# Minibinder design against an Archangium MGMT family protein

Target, an MGMT family protein from Archangium: MPTKRKTAPRTGKERKPEPPPPFPEAVRRAVRAIPRGEVRSYAQVALYAGRPGAARGVGRELKTLENVPWWRVIRSNGTLAPSVAVEQSRRLKAEGVGMEGEGTRWRVKR

Starting binder: MPPDDDDEIDRFNRETIRAAEVSEAAARALLDLLLRTRFPWFTAAEAREYEEALLEYLRRRRRRQ

Structure prediction before any mutation:
Amino acid sequence: MPTKRKTAPRTGKERKPEPPPPFPEAVRRAVRAIPRGEVRSYAQVALYAGRPGAARGVGRELKTLENVPWWRVIRSNGTLAPSVAVEQSRRLKAEGVGMEGEGTRWRVKR
Amino acid sequence: MPPDDDDEIDRFNRETIRAAEVSEAAARALLDLLLRTRFPWFTAAEAREYEEALLEYLRRRRRRQ
């Protein structure tokens, strides 16, 4: 016979879905999910982090998040941000991503 | 780093979400068009992942109420 493990009903503040993770955590999860050898745009990451339209926020978070494959995140037009492009292109090339460019002007080639 | 105020994909995402409030089919049609014309460097798998994530986000919004 069922004992009253009766769940508390999904409460009023709990009637809502589980609260989304804080944005930095959501960005970390989204970026860590990008497989080696693949890329995503800042806007894609913003969507995957639950905040479509927050691509600028993703860029800010990636400057401070540690232990995430930030180099897999590119601009929506296929180019790399100039400030990190040299290192980012090196890492992407090491992962087999076609790259085209020189100096600080790099883009993904497919 | 996204471009400054000219990040077209942020606007695109917002417009696609707005279209989805009209219908999911409208959002999918707009998304298919823009991915083909604006982002040819994404593989089909990458584009499909984006589409799926957007549709899931929209379903989640509707289901929460």

None of these binders was made or assayed, so all structures and binding effects are predictions.

## Helix 3 and the N-terminal segment

The first design was Asp4Asn+Glu46Gln. In the binder's helix 1, Asp4 grazed target Arg56. In helix 3, Glu46 formed salt bridges with target Arg40 and Arg110, hydrogen-bonded to the Val39 backbone and lay near Glu38. Affinity was predicted to stay about level, and the starting binder remained the running best. Asn4 made no lasting contact, and Gln46 kept only the hydrogen bond. Relief from repulsion by target Glu38 may have offset the lost salt bridges.

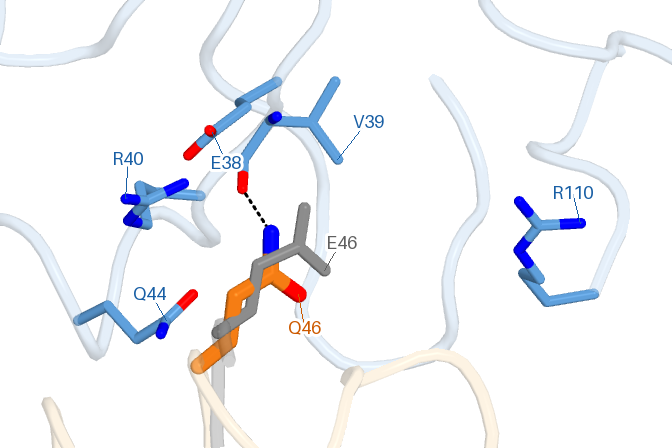
Glu46Gln with target Glu38, Val39, Arg40 and Arg110, showing the old side chain in gray, the new in orange and the target in blue. These views use one predicted model apiece and draw its polar contacts as dashes; the discussion ignores those that don't recur across predictions.

Glu49Arg reversed a helix 3 charge that paired with target Arg40, rested on Tyr48 and sat near Glu38. The variant was predicted to associate more readily and became the running best. Arg49 only brushed target Tyr48, and binder Glu46 lost its bridge to target Arg40, but binder Asn13 and Leu54 now packed against target Pro52. Easing the crowding of acids around target Glu38 may have allowed a better fit.

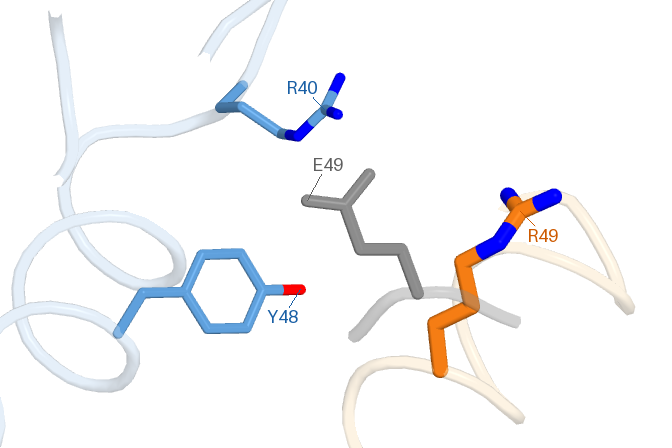
Glu49Arg with target Arg40 and Tyr48.

Pro2Glu+Thr43His changed two loop residues that lightly touched target Arg75 and Arg110, respectively. The model expected binding to fall, so neither was kept. Glu2 grazed target Arg56, His43 found no steady partner, and binder Glu46 switched its salt bridge from target Arg110 to Arg40. These small shifts did not clearly explain the loss.

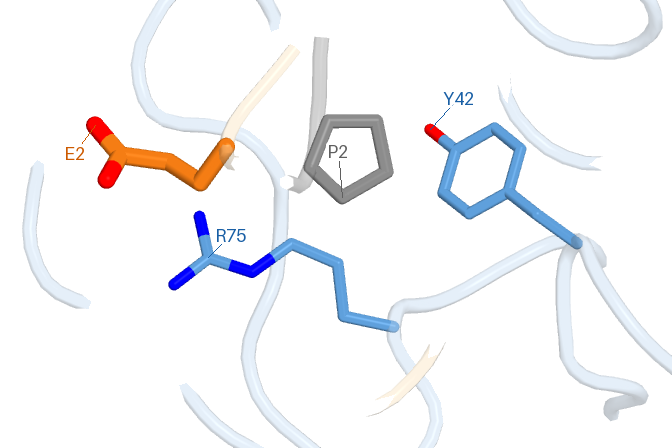
Pro2Glu with target Tyr42 and Arg75.

Next came Pro2Phe+Asp5Gln+Arg49Ile+Ala53Met. Pro2 skimmed target Arg75, and Asp5, in helix 1, packed on target Ser76 and Asn77. In helix 3, Arg49 brushed target Tyr48, while Ala53 lay against Leu47 and Tyr48. The predicted effect on binding was strongly negative, and the design was dropped. It could not be placed reliably on the target, leaving the cause unresolved.

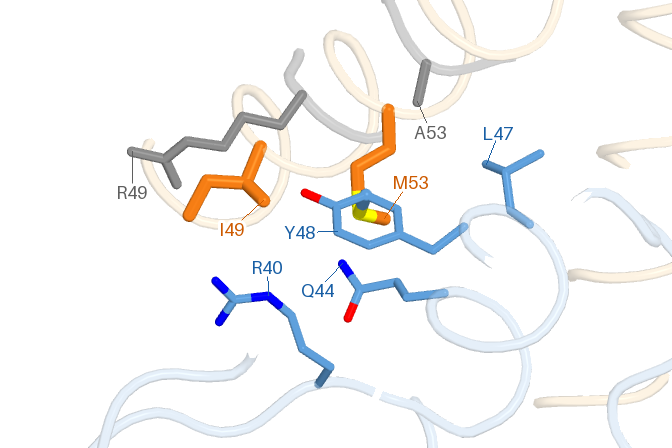
Ala53Met and Arg49Ile with target Arg40, Leu47 and Tyr48.

In Met1Leu+Asp7Ser, the terminal Met1 had grazed target Arg75, and Asp7, in helix 1, had formed a salt bridge with target Arg56. Computed binding weakened relative to the running best, which stayed in place. Leu1 had no stable contact, Ser7 barely reached the arginine, and binder Asp6, Asp10 and Ile17 each lost an interaction. Removing the charge pair may have loosened helix 1, though Met1Leu could also have contributed.

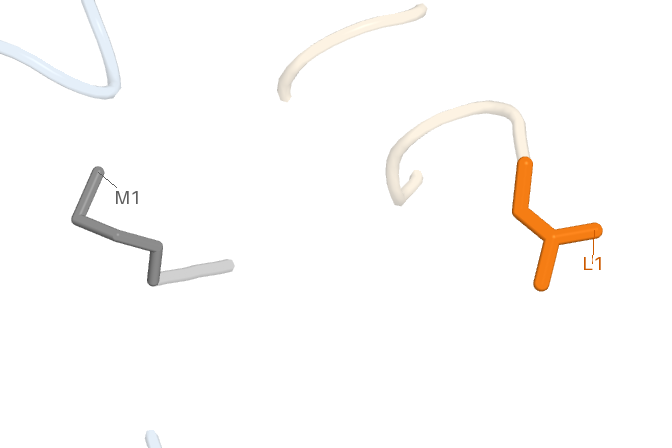
Met1Leu, with the old binder laid onto the new pose and no target residue close enough to draw.

## The Trp41 loop and neighboring helices

Asp7Tyr+Trp41Lys replaced the same salt-bridging aspartate and a loop tryptophan that packed against target Ile74, Asn77, Gly78, Val108 and Arg110. Affinity was expected to decrease, and the pair was set aside. Tyr7 still leaned on target Arg56, without the charge pairing, while Lys41 lost the tryptophan's packing and sat near target Arg107. A flexible, positive side chain was probably a poor substitute for a broad ring here.

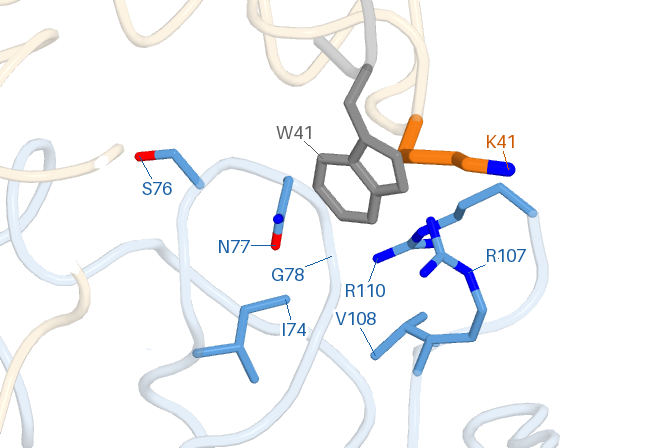
Trp41Lys with target Ile74, Gly78, Arg107, Val108 and Arg110.

Glu56Ala shortened a helix 3 residue with no steady target contact. The variant was predicted to associate about as readily as the running best and was not adopted. Ala56 made no contact either, suggesting that this position lay outside the interface.

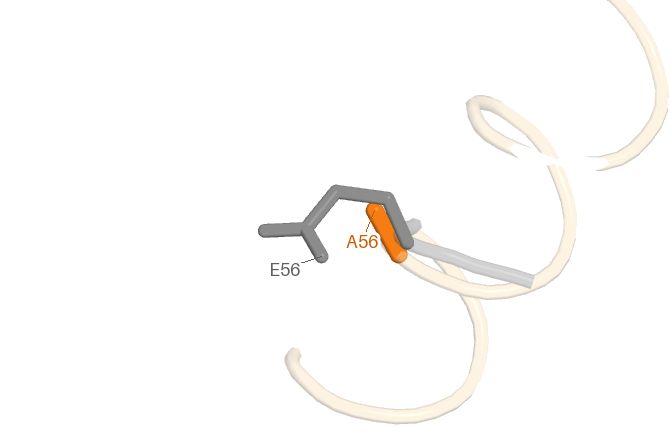
Glu56Ala, with no target residue close enough to draw.

Pro2Ile+Tyr57Phe altered the proline beside target Arg75 and a helix 3 tyrosine resting on target Pro52. The model expected binding to drop, so the running best stood. Ile2 packed on target Arg56, and Phe57 on target Gly50 and Pro52. However, binder Asp6 lost its hydrogen bond to the target Ala43 backbone and binder Asn13 left target Pro52, so a shift in helix 1 may have outweighed the added packing.

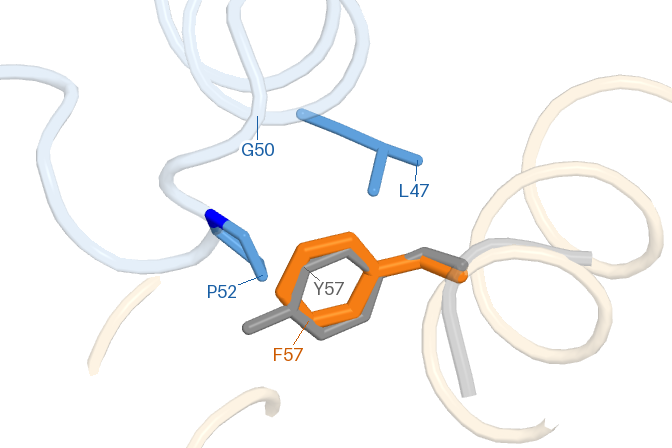
Tyr57Phe with target Leu47, Gly50 and Pro52.

Glu46Lys reversed the helix 3 charge that paired with target Arg110. The predicted effect was severely negative, and the mutation was discarded. No dependable pose emerged. Since neutral glutamine had been tolerated earlier, repulsion from the target's arginines seemed a likelier cause than the missing salt bridge alone.

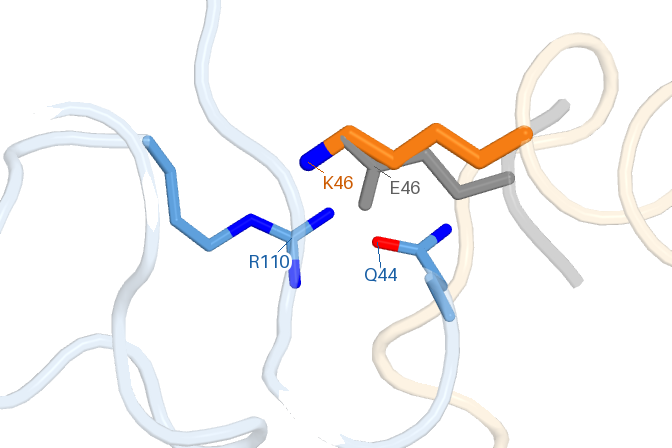
Glu46Lys with target Gln44 and Arg110.

Asp6Thr+Glu46Asp shortened that same glutamate and replaced a helix 1 aspartate that hydrogen-bonded to target Ser76 and to the backbone at Tyr42, Ala43 and Ser76. Computed binding was much weaker, with no convincing pose, and neither mutation was kept. Threonine may have failed to sustain the hydrogen bonds, or Asp46 may have lacked the necessary reach.

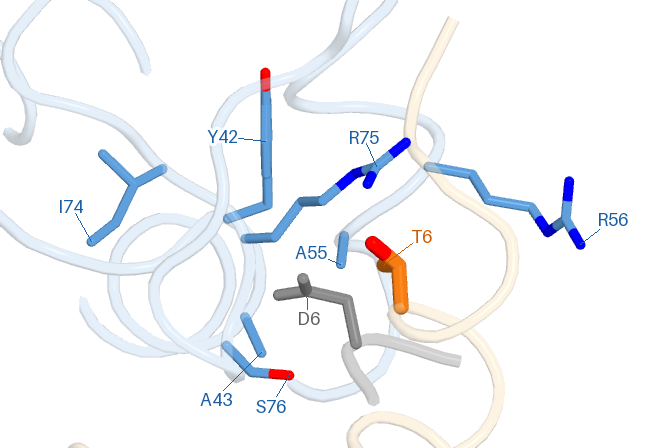
Asp6Thr with target Tyr42, Ala43 and Ser76.

## The central loop and the Leu47–Pro52 patch

Pro40Gly+Leu54Phe changed a loop proline with no lasting target contact and a helix 3 leucine packed on target Leu47 and Pro52. Affinity was predicted to increase greatly, and this became the running best. Gly40 also lacked a steady contact, and Phe54 kept the leucine's partners. The ring may have covered this nonpolar patch more fully, or glycine may have relaxed the loop; neither mutation was tried alone.

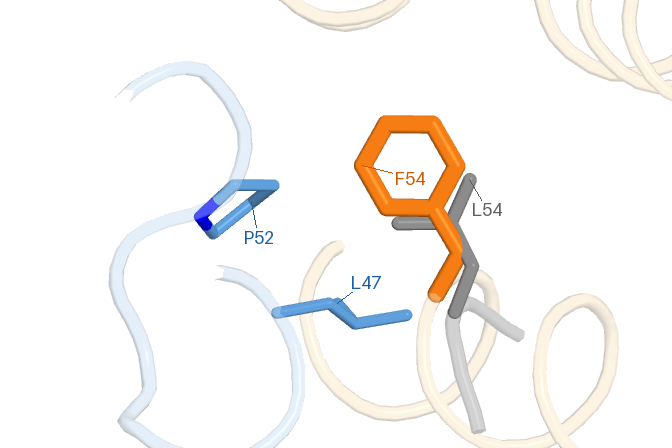
Leu54Phe with target Leu47 and Pro52.

The next design was Pro3Asn+Phe39Pro+Phe42Glu+Ala53Val. Pro3 grazed target Arg75. In the central loop, Phe39 had no steady partner, and Phe42 packed on target Ser41, Gln44 and Ser76. Ala53 sat on target Leu47 and Tyr48. The variant was predicted to associate far more readily, and all four mutations were carried forward. Asn3 packed on target Arg75, Pro39 brushed target Ser76, Glu42 hydrogen-bonded to target Gln44, and Val53 kept alanine's partners. Binder Met1 also settled against target Tyr42, Gly59 and Lys63. Better polar pairing and fuller packing may both have helped.

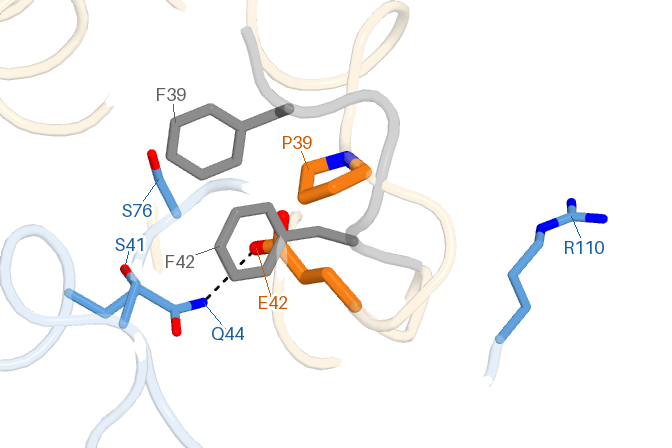
Phe42Glu and Phe39Pro with target Ser41, Gln44, Ser76 and Arg110.

Met1Pro+Trp41Leu+Arg49Glu+Val53Ala followed. Met1 packed on target Gly59 and Lys63, with backbone hydrogen bonds to Tyr42 and Arg75. Trp41 covered target Val39 to Ser41, Ile74, Ser76, Gly78 and Val108. Arg49 lay on target Tyr48 near Arg40, and Val53 on target Leu47 and Tyr48. The model expected binding to fall steeply, and the design was rejected. Leu41 reached only target Gln44, Pro1 moved toward target Ala81, and Ala53 kept its partners. Glu49 regained the salt bridge to target Arg40, which apparently could not make up for the lost packing or the other changes.

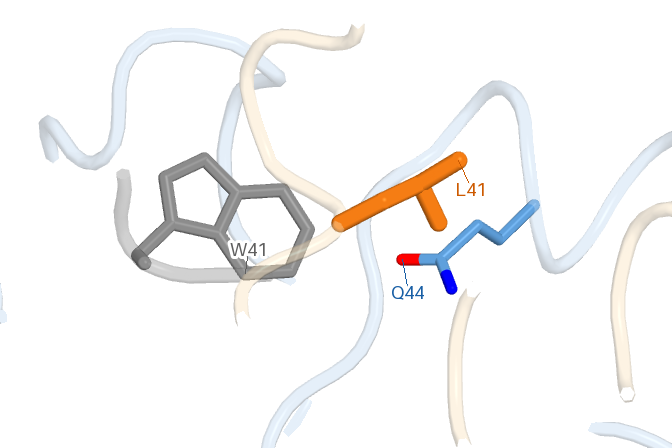
Trp41Leu with target Gln44, the old binder laid onto the new pose.

## Helix 1 and contacts across the interface

Asp6Val replaced an aspartate that packed on target Arg75 and hydrogen-bonded to both the side chain and backbone of Ser76. The predicted effect on binding was negative, so Asp6 stayed. Val6 packed on target Tyr42, Ala55 and Arg56 instead, and binder Met1 lost its hold on target Tyr42, Gly59 and Lys63. Valine's side chain cannot hydrogen-bond, which suggested that the aspartate's bonds helped position the binder's N-terminus.

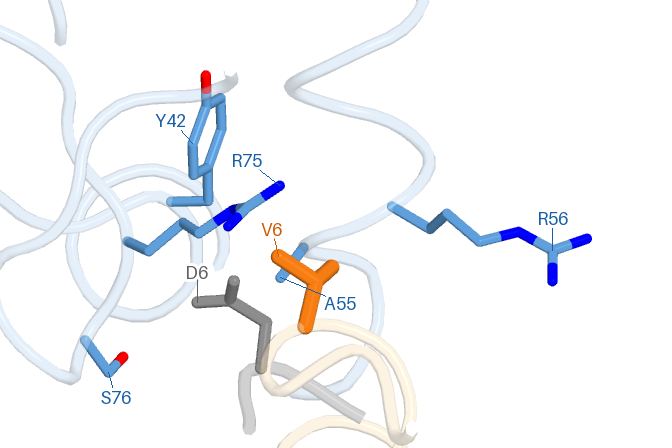
Asp6Val with target Tyr42, Ala55, Arg56, Arg75 and Ser76.

In Asp5Asn+Asp6Asn+Pro39Met+Arg49Leu, the two aspartates had hydrogen-bonded to target Ser76, and Asp5 also to Asn77. Pro39 had brushed target Ser76, and Arg49 had packed on target Tyr48. Computed binding weakened drastically, no reliable pose was found, and the running best was unchanged. Neutralizing two acids near target Arg56 and Arg75 was one possible cause.

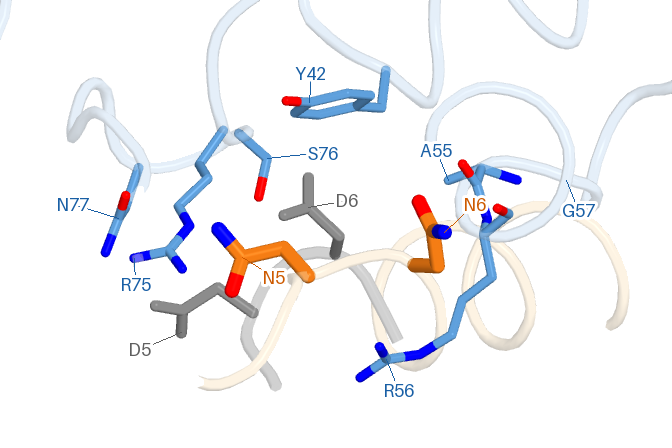
Asp6Asn and Asp5Asn, laid onto the earlier design's pose, with target Arg56, Arg75, Ser76 and Asn77.

Asp7His+Asp10Leu+Gly40Val+Arg49Lys removed the salt bridge from Asp7 to target Arg56 and the hydrogen bond from Asp10 to the target Ala55 backbone. Gly40 had skimmed target Arg110, and Arg49 had rested on target Tyr48. Affinity was expected to decrease sharply, and none was retained. The pose was too uncertain to interpret, though helix 1 had again lost acids facing a basic surface.

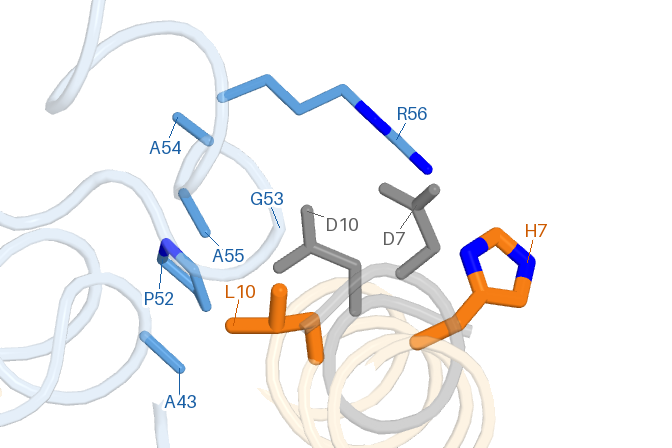
Asp10Leu and Asp7His with target Gly53, Ala55 and Arg56.

Met1Phe+Asp4Trp+Arg14Tyr+Tyr50Thr spanned both contacting helices. Met1 lay on target Gly59 and Lys63, Asp4 grazed target Arg56, Arg14 hydrogen-bonded to the target Gly53 backbone, and Tyr50 packed on target Gln44, Leu47 and Tyr48. The variant was predicted to associate far less readily and was dropped. Trp4 gained a backbone hydrogen bond with target Asn77, and Tyr14 kept arginine's bond. However, Phe1 lost contact, and Thr50 offered only a hydrogen bond to target Gln44. Reduced packing at both sites probably contributed.

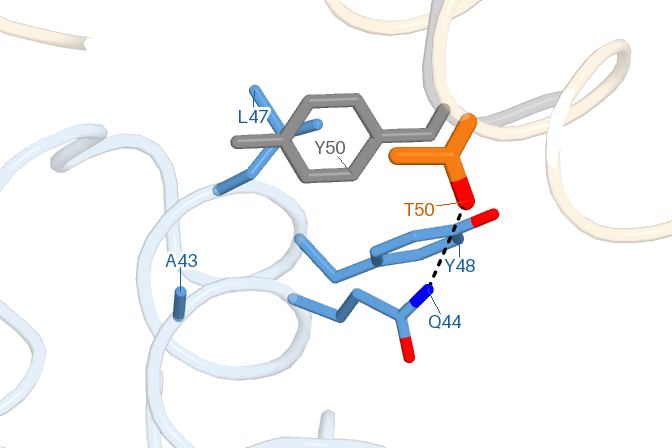
Tyr50Thr with target Gln44, Leu47 and Tyr48.

In Pro2Arg+Ile17Met+Gly40Tyr+Arg49Phe, Pro2 had packed on target Tyr42, Arg56 and Gly59, and Ile17, in helix 1, on target Pro52. Gly40 had grazed target Arg110, and Arg49 had touched target Tyr48. The model expected binding to plunge, so the running best stood. No trustworthy pose emerged, but repulsion between binder Arg2 and target Arg56, or crowding at position 40, could have been responsible.

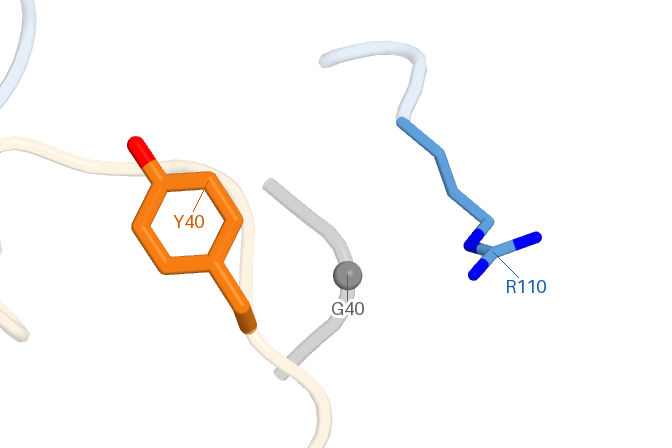
Gly40Tyr, laid onto the earlier design's pose, with target Arg110.

## The whole interface

The best design overall carried Pro3Asn+Phe39Pro+Pro40Gly+Phe42Glu+Glu49Arg+Ala53Val+Leu54Phe. It had a confidently modelled interface and was predicted to bind far better than the start.

Final binder: MPNDDDDEIDRFNRETIRAAEVSEAAARALLDLLLRTRPGWETAAEARRYEEVFLEYLRRRRRRQ

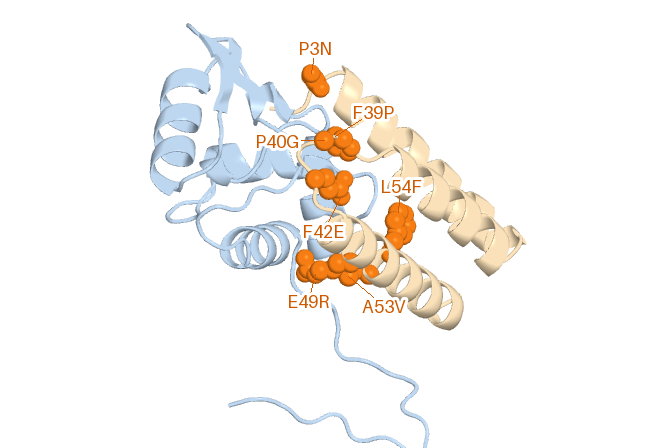
The final complex, with the target pale blue, the binder pale orange and side chains that differ from the start as orange spheres.

The predictions favored an acidic helix 1, with binder Asp5 and Asp6 hydrogen-bonding around target Ser76 and Asn77, Asp7 pairing with target Arg56, and Asp10 bonding to the target Ala55 backbone. They favored a broad aromatic, Trp41, against target Ile74, Gly78 and Val108, alongside a small Gly40 and a polar Glu42 facing target Gln44. On helix 3, they favored nonpolar and aromatic packing by Tyr50, Val53, Phe54 and Tyr57 across target Leu47, Tyr48 and Pro52, with glutamate or glutamine at 46 and arginine over glutamate at 49.

Single mutations argued against lysine at binder position 46 and valine at 6. Replacing binder Met1, Pro2, Asp7 or Trp41 also always lowered predicted binding, but only ever in combination with other mutations, so the case for keeping each was less direct.